Interviewer: Which surface does this antibody Fv cover on its target, a 2Fe-2S ferredoxin-type domain-containing protein from Hymenobacteraceae?

Target: MPNLVVQNLANRVVKVAQGQTLLKALQADYIDWMHACGAKGRCTTCRLVVVEGLQHFGPLTESEEKCRAKGRLNDNERLACQCTLTGGDAIGLVPEQTKLPHLTYTD

Starting design: VH: QITLKESGPTLVKPTQTLTLTCTVSGFSLTDYGVHWIRQPPGKALEWLGVIFFNGILVYNAAFMSRLTITKDNSKNQVVLTMNNMDPVDTATYYCARDSDYGFALGYWGQGTLVTVSS VL: DIQMTQSPSSLSASVGDRVTITCKASQDIRSLVAWYQQKPGKAPKLLIYDDDERATGVPDRFSGSGYGTDFTFTISSLQPEDIATYFCQQAFSLRLTFGQGTKLEIK

Predicted starting complex, target first:
């Protein structure tokens, strides 16, 4: 079962089940994560910046490809509501622009 | 048909607390966030804050010491409370829904003018 | 906070003219800008989101372009009903911020 380490949340380790989106895994661990469009993949507010292990993610979804093609999602970013981990562990961080005020970030 | 409507007092004295209610229809507060924005007469829009579909709150830092946003999902109501009103707070107050595309605001209420004077 | 600076603050144009309004963000917001029309005494109306996407029902004479920090809103052929104030808004970061507005009048 791959681990996601959220670096700027005090290196919080989140277990990600096969086929589980990162957002579902974060929610199962009671970690609030921005997703303004309601996890529909229509916006980029749920994005994760991938520091390490980008190759361990499942394929880009159609939603992610659309966002990337328009420059709304960078090559080192994935949509937490869309993406999965299939090939191993990853390290990511919460972007400054979508941080939540009730959480303490370590960057 | 998606609608939002602001209601509450139109005249408030300095130091009093303003309470405005946004009543929504055509969508669920469990699916979409609602923002509060104000516009002083003849001036730019000022974003006050948002309550998201899951209850997460974000306030504009300039207002956060005297601003509270709450909601009741079953009543389709979002409530803005602003303490210690001052004449400079005279403005038209709007509630607005998130669009399906992030933080762009696709649907706005008609607004309510709140005048703060003695 | 991300500052949005609009220019011009006002302009007069004739029916049929091409009108251009610009907005500059204080930092890179990718394509995540929205444009609003506000007629006298009315609430703002969303015209453009994600830089160049028209909201439902918005006539195709309204368009947007730009990426990064510099954004342009265009009315290709001004109509009498287009008398309004126009605002940009960054939709990239929480603590939404608006441009100061451009008041458009007909000569």
């Amino acid at each position: 079962m791959p681990n996601l380490v959220v670096q700027n949340l005090a290196n919080r380790v989140v277990k990600v089940a096969q086929g589980q989106t990162l957002l579902k895994a974060l929610q199962a661990d009671y970690i609030d994560w921005m997703h303004a469009c309601g996890a529909k993949g229509r916006c980029t507010t749920c994005r994760l910046v991938v520091v390490e292990g980008l190759q361990h993610f499942g394929p880009l979804t159609e939603s992610e490809e659309k966002c990337r093609a328009k420059g709304r999602l960078n090559d080192n970013e994935r949509l937490a509501c869309q993406c999965t981990l299939t090939g191993g562990d990853a390290i990511g961080l919460v972007p400054e622009q979508t941080k939540l005020p009730h959480l303490t970030y370590t960057d | 048909q998606i609608t939002l409507k602001e209601s509450g007092p139109t005249l408030v004295k300095p130091t009093q607390t303003l309470t405005l209610t946004c009543t929504v229809s055509g969508f669920s507060l469990t699916d979409y966030g609602v923002h509060w924005i104000r516009q002083p007469p003849g001036k730019a829009l000022e974003w006050l804050g948002v309550i998201f579909f899951n209850g997460i709150l974000v306030y504009n830092a300039a207002f956060m010491s005297r601003l509270t946003i709450t909601k009741d999902n079953s009543k389709n109501q979002v409530v803005l409370t602003m303490n210690n009103m001052d004449p400079v707070d005279t403005a038209t107050y709007y509630c607005a829904r998130d669009s399906d595309y992030g933080f762009a605001l696709g649907y706005w209420g008609q607004g309510t003018l709140v005048t703060v004077s003695s | 906070d991300i500052q949005m600076t609009q220019s011009p603050s006002s302009l007069s144009a004739s029916v049929g003219d091409r009108v251009t309004i610009t907005c500059k963000a204080s930092q890179d917001i990718r394509s995540l800008v929205a444009w609003y029309q506000q007629k006298p005494g009315k609430a703002p109306k969303l015209l453009i989101y994600d830089d160049d996407e028209r909201a439902t029902g918005v006539p195709d004479r309204f368009s947007g372009s730009g990426y990064g920090t510099d954004f342009t809103f265009t009315i290709s052929s001004l109509q009498p009903e287009d008398i309004a104030t126009y605002f940009c808004q960054q939709a990239f970061s929480l603590r939404l911020t608006f441009g100061q507005g451009t008041k458009l009048e007909i000569k």

Designer: Mostly loops, with hydrophobic M34, L100 and P101 and basic R42, K70 and R72. All structures and binding outcomes here are computed, not measured. Numbering runs sequentially along each chain, and residues without a heavy-chain or light-chain label are the target's.

Interviewer: The first step is heavy-chain D100E+Y101H+G106D. The aspartate pairs with R42, the tyrosine leans on it, and the glycine has no lasting contact. How is the bound state affected?

Designer: It is predicted to be greatly stabilised, so all three carry forward. Glutamate keeps the salt bridge, histidine grazes R42 and C43, and the new aspartate has no stable target partner. Light-chain D52 gains a bridge to R72, but no single replacement can take credit yet.

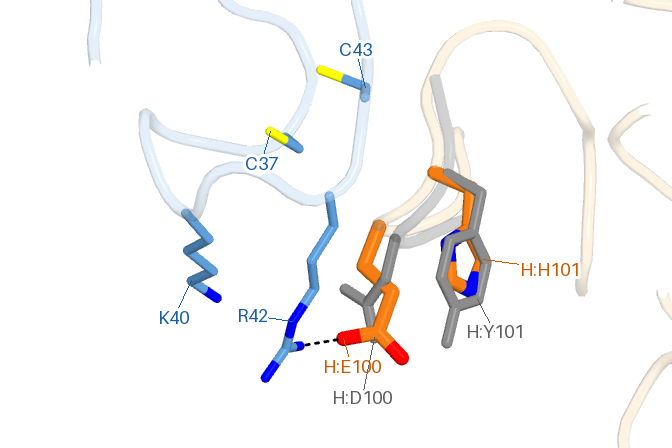
Heavy-chain D100E+Y101H near R42 and C43, with old side chains gray, new ones orange and target residues blue. Only one of the repeated predictions is pictured each time, with dashes for its possible hydrogen bonds; some don't hold up in repeat predictions, and the text doesn't count them.

Interviewer: Next is heavy-chain V58F + light-chain L32D+L94F. The valine touches P101, the first leucine R72, and the second M34 and T98, with a backbone hydrogen bond to Q97. Where does this land against the best design so far?

Designer: Far below it, by prediction. Heavy-chain F58 adds M34 and L100, and the aspartate bridges to R72, but light-chain F94 loses M34 and the backbone bond. Two larger rings may fit poorly here.

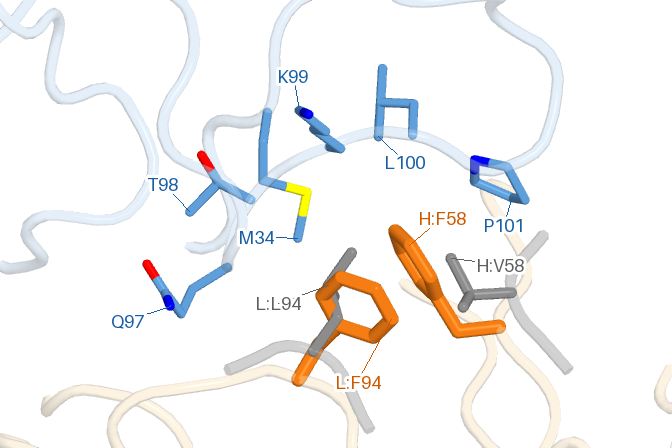
Heavy-chain V58F + light-chain L94F beside M34, Q97 and P101.

Interviewer: Take heavy-chain F52I+I56L + light-chain F92N. The first ring meets M34, the isoleucine D32, L100 and H102, and the second ring R47 and Q97. Does binding get worse or better?

Designer: Much worse, the predictions say. Both ring substitutes make only faint contact, and leucine keeps just D32. Lost hydrophobic packing is the likely cause.

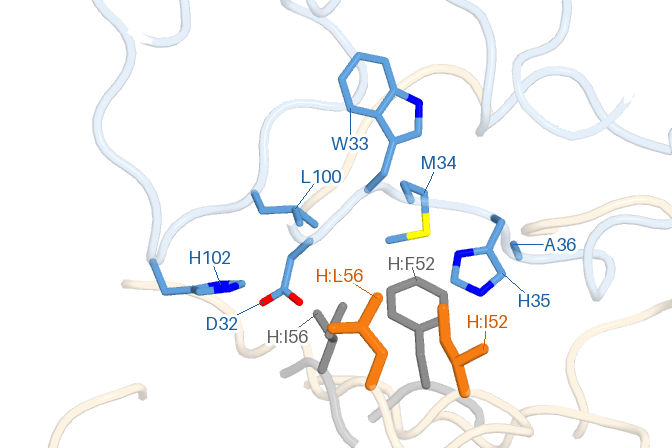
Heavy-chain F52I+I56L with D32, M34, L100 and H102.

Interviewer: Is heavy-chain H101K + light-chain D50A+F92Q bad news? The histidine grazes R42 and C43, the aspartate bridges to R72, and the phenylalanine covers R47 and Q97.

Designer: Yes, predicted binding suffers. Lysine stays peripheral, alanine gives up the bridge, and glutamine keeps only Q97. The light-chain losses probably matter most.

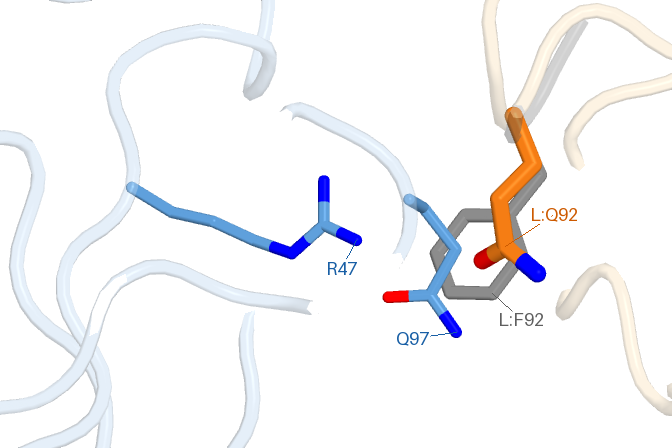
Light-chain F92Q beside R47 and Q97.

Interviewer: In heavy-chain G102N + light-chain D52E, the glycine skims A36 and C43, and the aspartate pairs with K70 and R72. Would you expect a destabilised complex?

Designer: Yes, that is the prediction. Asparagine contacts C43 and hydrogen-bonds to T44, while glutamate bridges only to K70. The new bonds may not repay the loss of glycine's backbone freedom.

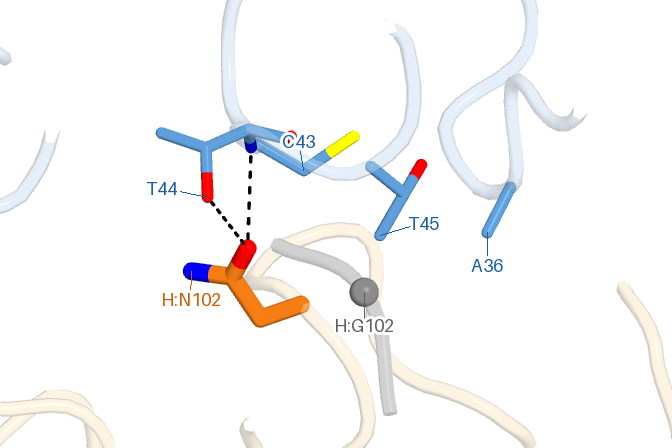
Heavy-chain G102N near C43 and T44.

Interviewer: What's the binding outcome of heavy-chain L57K + light-chain E53D? The leucine brushes P101, and the glutamate bridges to K70 and R72.

Designer: A predicted improvement, and both are kept. Lysine still only brushes P101, and aspartate bridges to K70 alone. Light-chain D50 shifts its backbone hydrogen bond from R72 to K70, while light-chain S31 and D52 lose links to R72. These contacts don't clearly explain the gain.

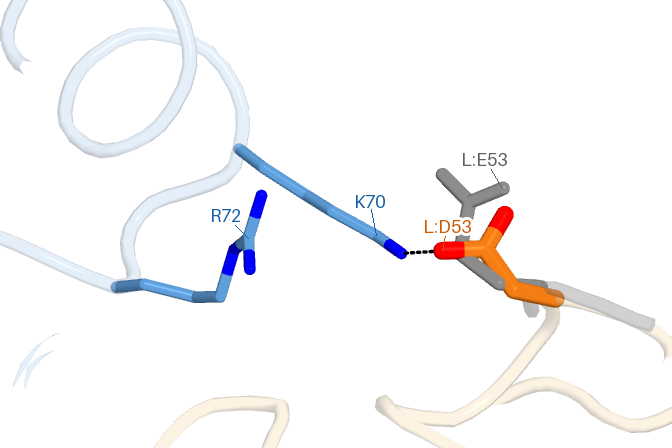
Light-chain E53D with K70 and R72.

Interviewer: Heavy-chain E100L + light-chain S31I replaces the partner of R42 and a serine lightly touching K70 and R72. What happens to the bound state?

Designer: It is destabilised in the model. Leucine rests against C37 and R42, and isoleucine against K70 and R72. Nonpolar contact with these charged residues probably cannot replace the R42 salt bridge.

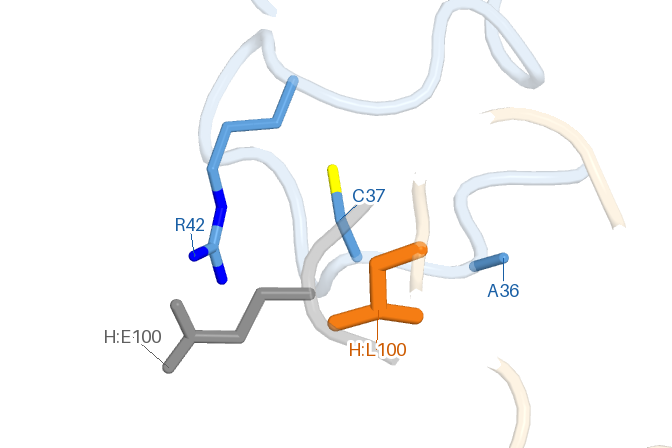
Heavy-chain E100L near C37 and R42.

Interviewer: Heavy-chain E100N + light-chain D50Q changes that same glutamate and the aspartate bridging to K70 and R72. Where does it land?

Designer: Far below the best design so far in predicted binding. Asparagine touches only C37, while glutamine hydrogen-bonds to R72 and the R42 backbone. Neutral amides seem poor substitutes for acids on this basic surface.

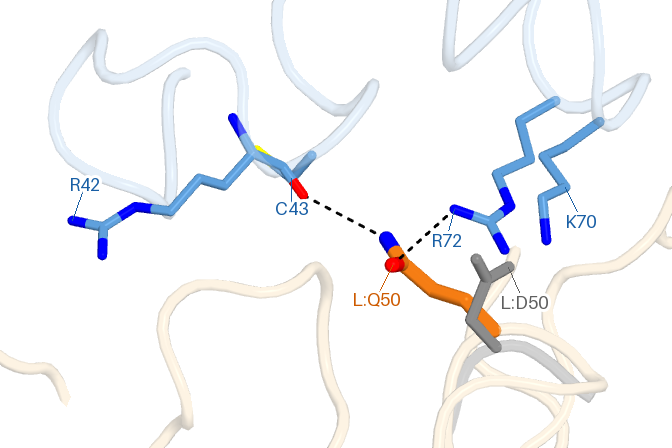
Light-chain D50Q among R42, K70 and R72.

Interviewer: Heavy-chain E100D+H101Y restores starting residues where glutamate pairs with R42 and histidine grazes R42 and C43. Worse or better?

Designer: Most likely neither: predicted binding is about the same, and the design stays unchanged. Aspartate bridges to K40 and R42, and tyrosine leans on R42. This suggests heavy-chain G106D drives the first step's gain, perhaps by shaping its loop.

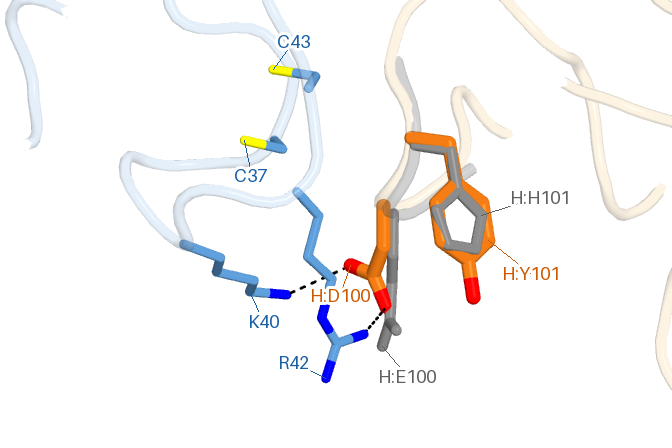
Heavy-chain E100D+H101Y with K40, R42 and C43.

Interviewer: Is heavy-chain F53W + light-chain F92Y bad news for binding? The first phenylalanine lies against H35 and G38, the second against R47 and Q97.

Designer: Yes, modelled binding suffers badly. Tryptophan keeps both contacts and adds a hydrogen bond to the H35 backbone, while tyrosine loses R47. Either site may resist extra bulk or polarity.

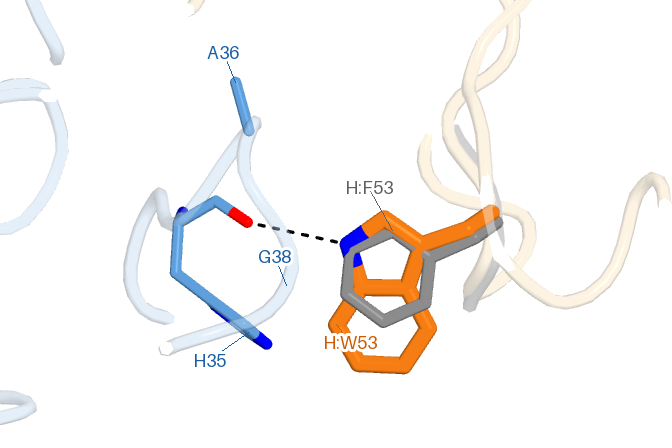
Heavy-chain F53W beside H35 and G38.

Interviewer: In light-chain R30T+D50Q, the arginine pairs with E77 and bonds to the R72 backbone, though it sits near positive R47. The aspartate bridges to K70 and R72. Would this destabilise the complex?

Designer: Yes, severely, by prediction. Threonine only skims G71 and R72, and glutamine again hydrogen-bonds to R42 and R72. Both positions lose their salt bridges, which probably explains it.

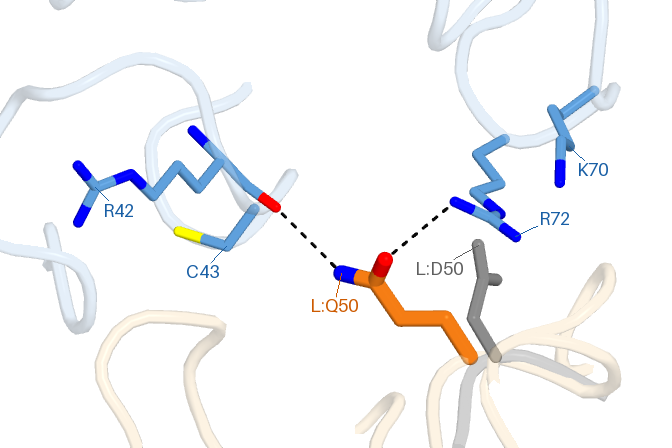
Light-chain D50Q with R42, K70 and R72.

Interviewer: What comes of heavy-chain F52L+F53H + light-chain R30Y? The first ring covers M34 and A36, the second H35 and G38, and the arginine holds R72 and E77.

Designer: A large reduction in computed binding. Leucine keeps only M34, and histidine only H35. Tyrosine touches R72 and hydrogen-bonds to N74 and E77, without a salt bridge. Thinner packing and the missing charge may both contribute.

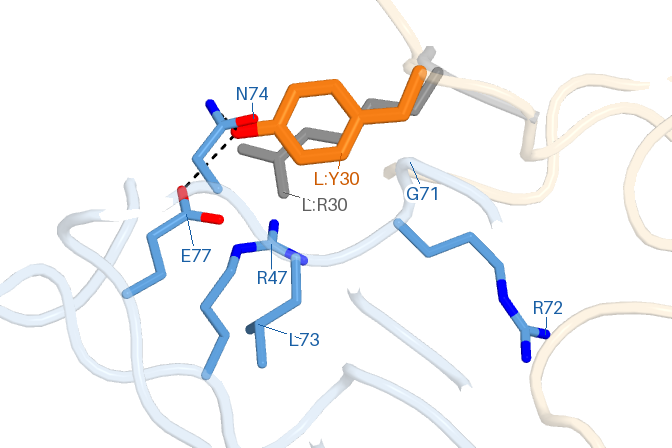
Light-chain R30Y near R72, N74 and E77.

Interviewer: Heavy-chain G102L + light-chain F92Y replaces the glycine skimming A36 and C43 and the ring on R47 and Q97. How does the bound state respond?

Designer: It is predicted to be destabilised. Tyrosine keeps both partners this time, and leucine finds no lasting contact. The loop may prefer glycine, or the added hydroxyl may be costly.

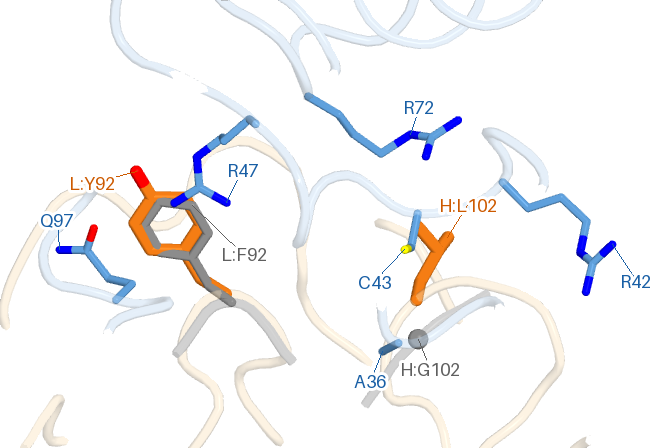
Heavy-chain G102L + light-chain F92Y with A36, C43, R47 and Q97.

Interviewer: Consider heavy-chain F52L+V58F + light-chain L94F. The phenylalanine meets M34 and A36, the valine meets P101, and the leucine's backbone bonds to Q97. Where does this land?

Designer: Far below the best design so far, as modelled. Heavy-chain L52 hardly reaches M34, while both new rings touch it and the Q97 backbone bond disappears again. The larger pair may disturb the fit around M34.

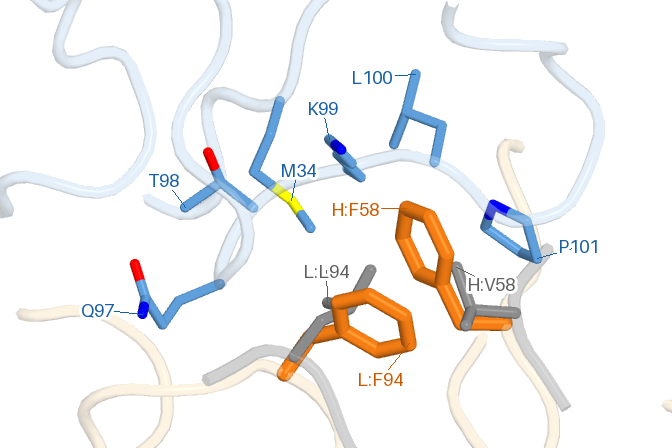
Heavy-chain V58F + light-chain L94F around M34, Q97 and P101.

Interviewer: Heavy-chain E100D + light-chain F92Y alters the acid on R42 and the ring on R47 and Q97. Worse or better?

Designer: Much worse is the prediction. Aspartate bridges to K40 and R42, while tyrosine loses R47. Tyrosine is the likelier cause, since every variant carrying it falls behind, whereas this aspartate is tolerated alongside heavy-chain Y101.

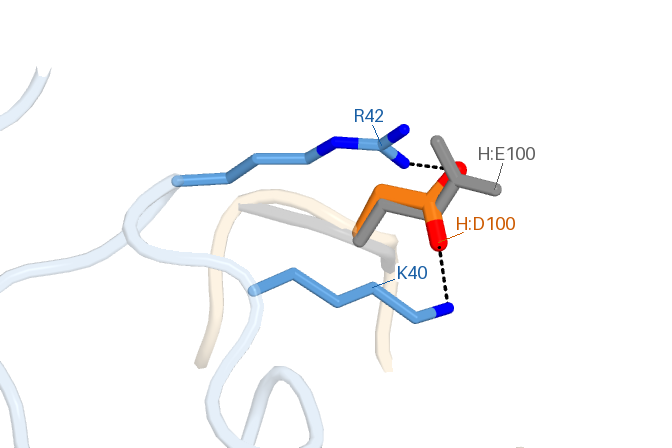
Heavy-chain E100D beside K40 and R42.

Interviewer: In heavy-chain D98Q+F103L, the aspartate just brushes A36, and the phenylalanine contacts M34, A36 and T45. Is that bad news?

Designer: No, good news: predicted binding rises, and both are kept. Glutamine hydrogen-bonds to the A36 backbone, while leucine keeps only T45. Light-chain S31 and D53 also gain links to R72. These polar contacts may outweigh the lost packing, though the two replacements can't be separated.

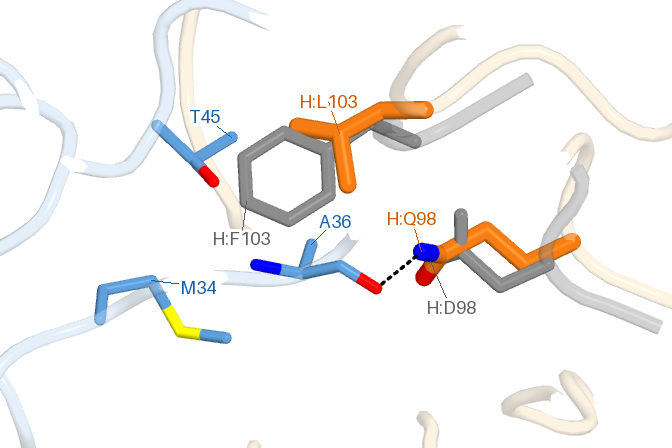
Heavy-chain D98Q+F103L with M34, A36 and T45.

Interviewer: Which design is best overall?

Designer: The one carrying heavy-chain L57K+D98Q+D100E+Y101H+F103L+G106D + light-chain E53D, predicted to bind far better than the start.

Final design: VH: QITLKESGPTLVKPTQTLTLTCTVSGFSLTDYGVHWIRQPPGKALEWLGVIFFNGIKVYNAAFMSRLTITKDNSKNQVVLTMNNMDPVDTATYYCARQSEHGLALDYWGQGTLVTVSS VL: DIQMTQSPSSLSASVGDRVTITCKASQDIRSLVAWYQQKPGKAPKLLIYDDDDRATGVPDRFSGSGYGTDFTFTISSLQPEDIATYFCQQAFSLRLTFGQGTKLEIK

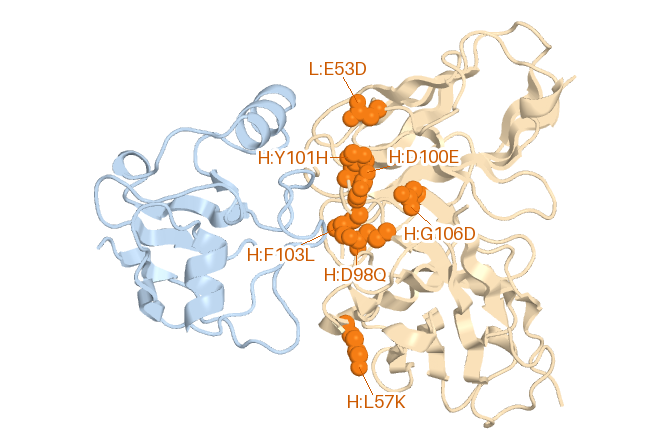
The final complex, with the target pale blue, the binder pale orange and side chains that differ from the start as orange spheres.

Interviewer: What does this target want from a binder?

Designer: The replacements come in groups, so each position's preference is inferred. The predictions favor complementary charge: an acid at heavy-chain 100 for R42, aspartates at light-chain 50, 52 and 53 for K70 and R72, and light-chain R30 for E77.

For packing, they favor heavy-chain F52 and F53 against the loop from M34 to G38, heavy-chain I56 and V58 against L100 to H102, and light-chain F92 and L94 around Q97. In the third heavy-chain CDR, they favor glutamine at 98 together with leucine at 103, glycine at 102, and probably aspartate at 106.

They disfavor neutralising the salt-bridging residues, shrinking the heavy-chain F52 and F53 rings, making light-chain 92 more polar, or putting rings at both heavy-chain 58 and light-chain 94.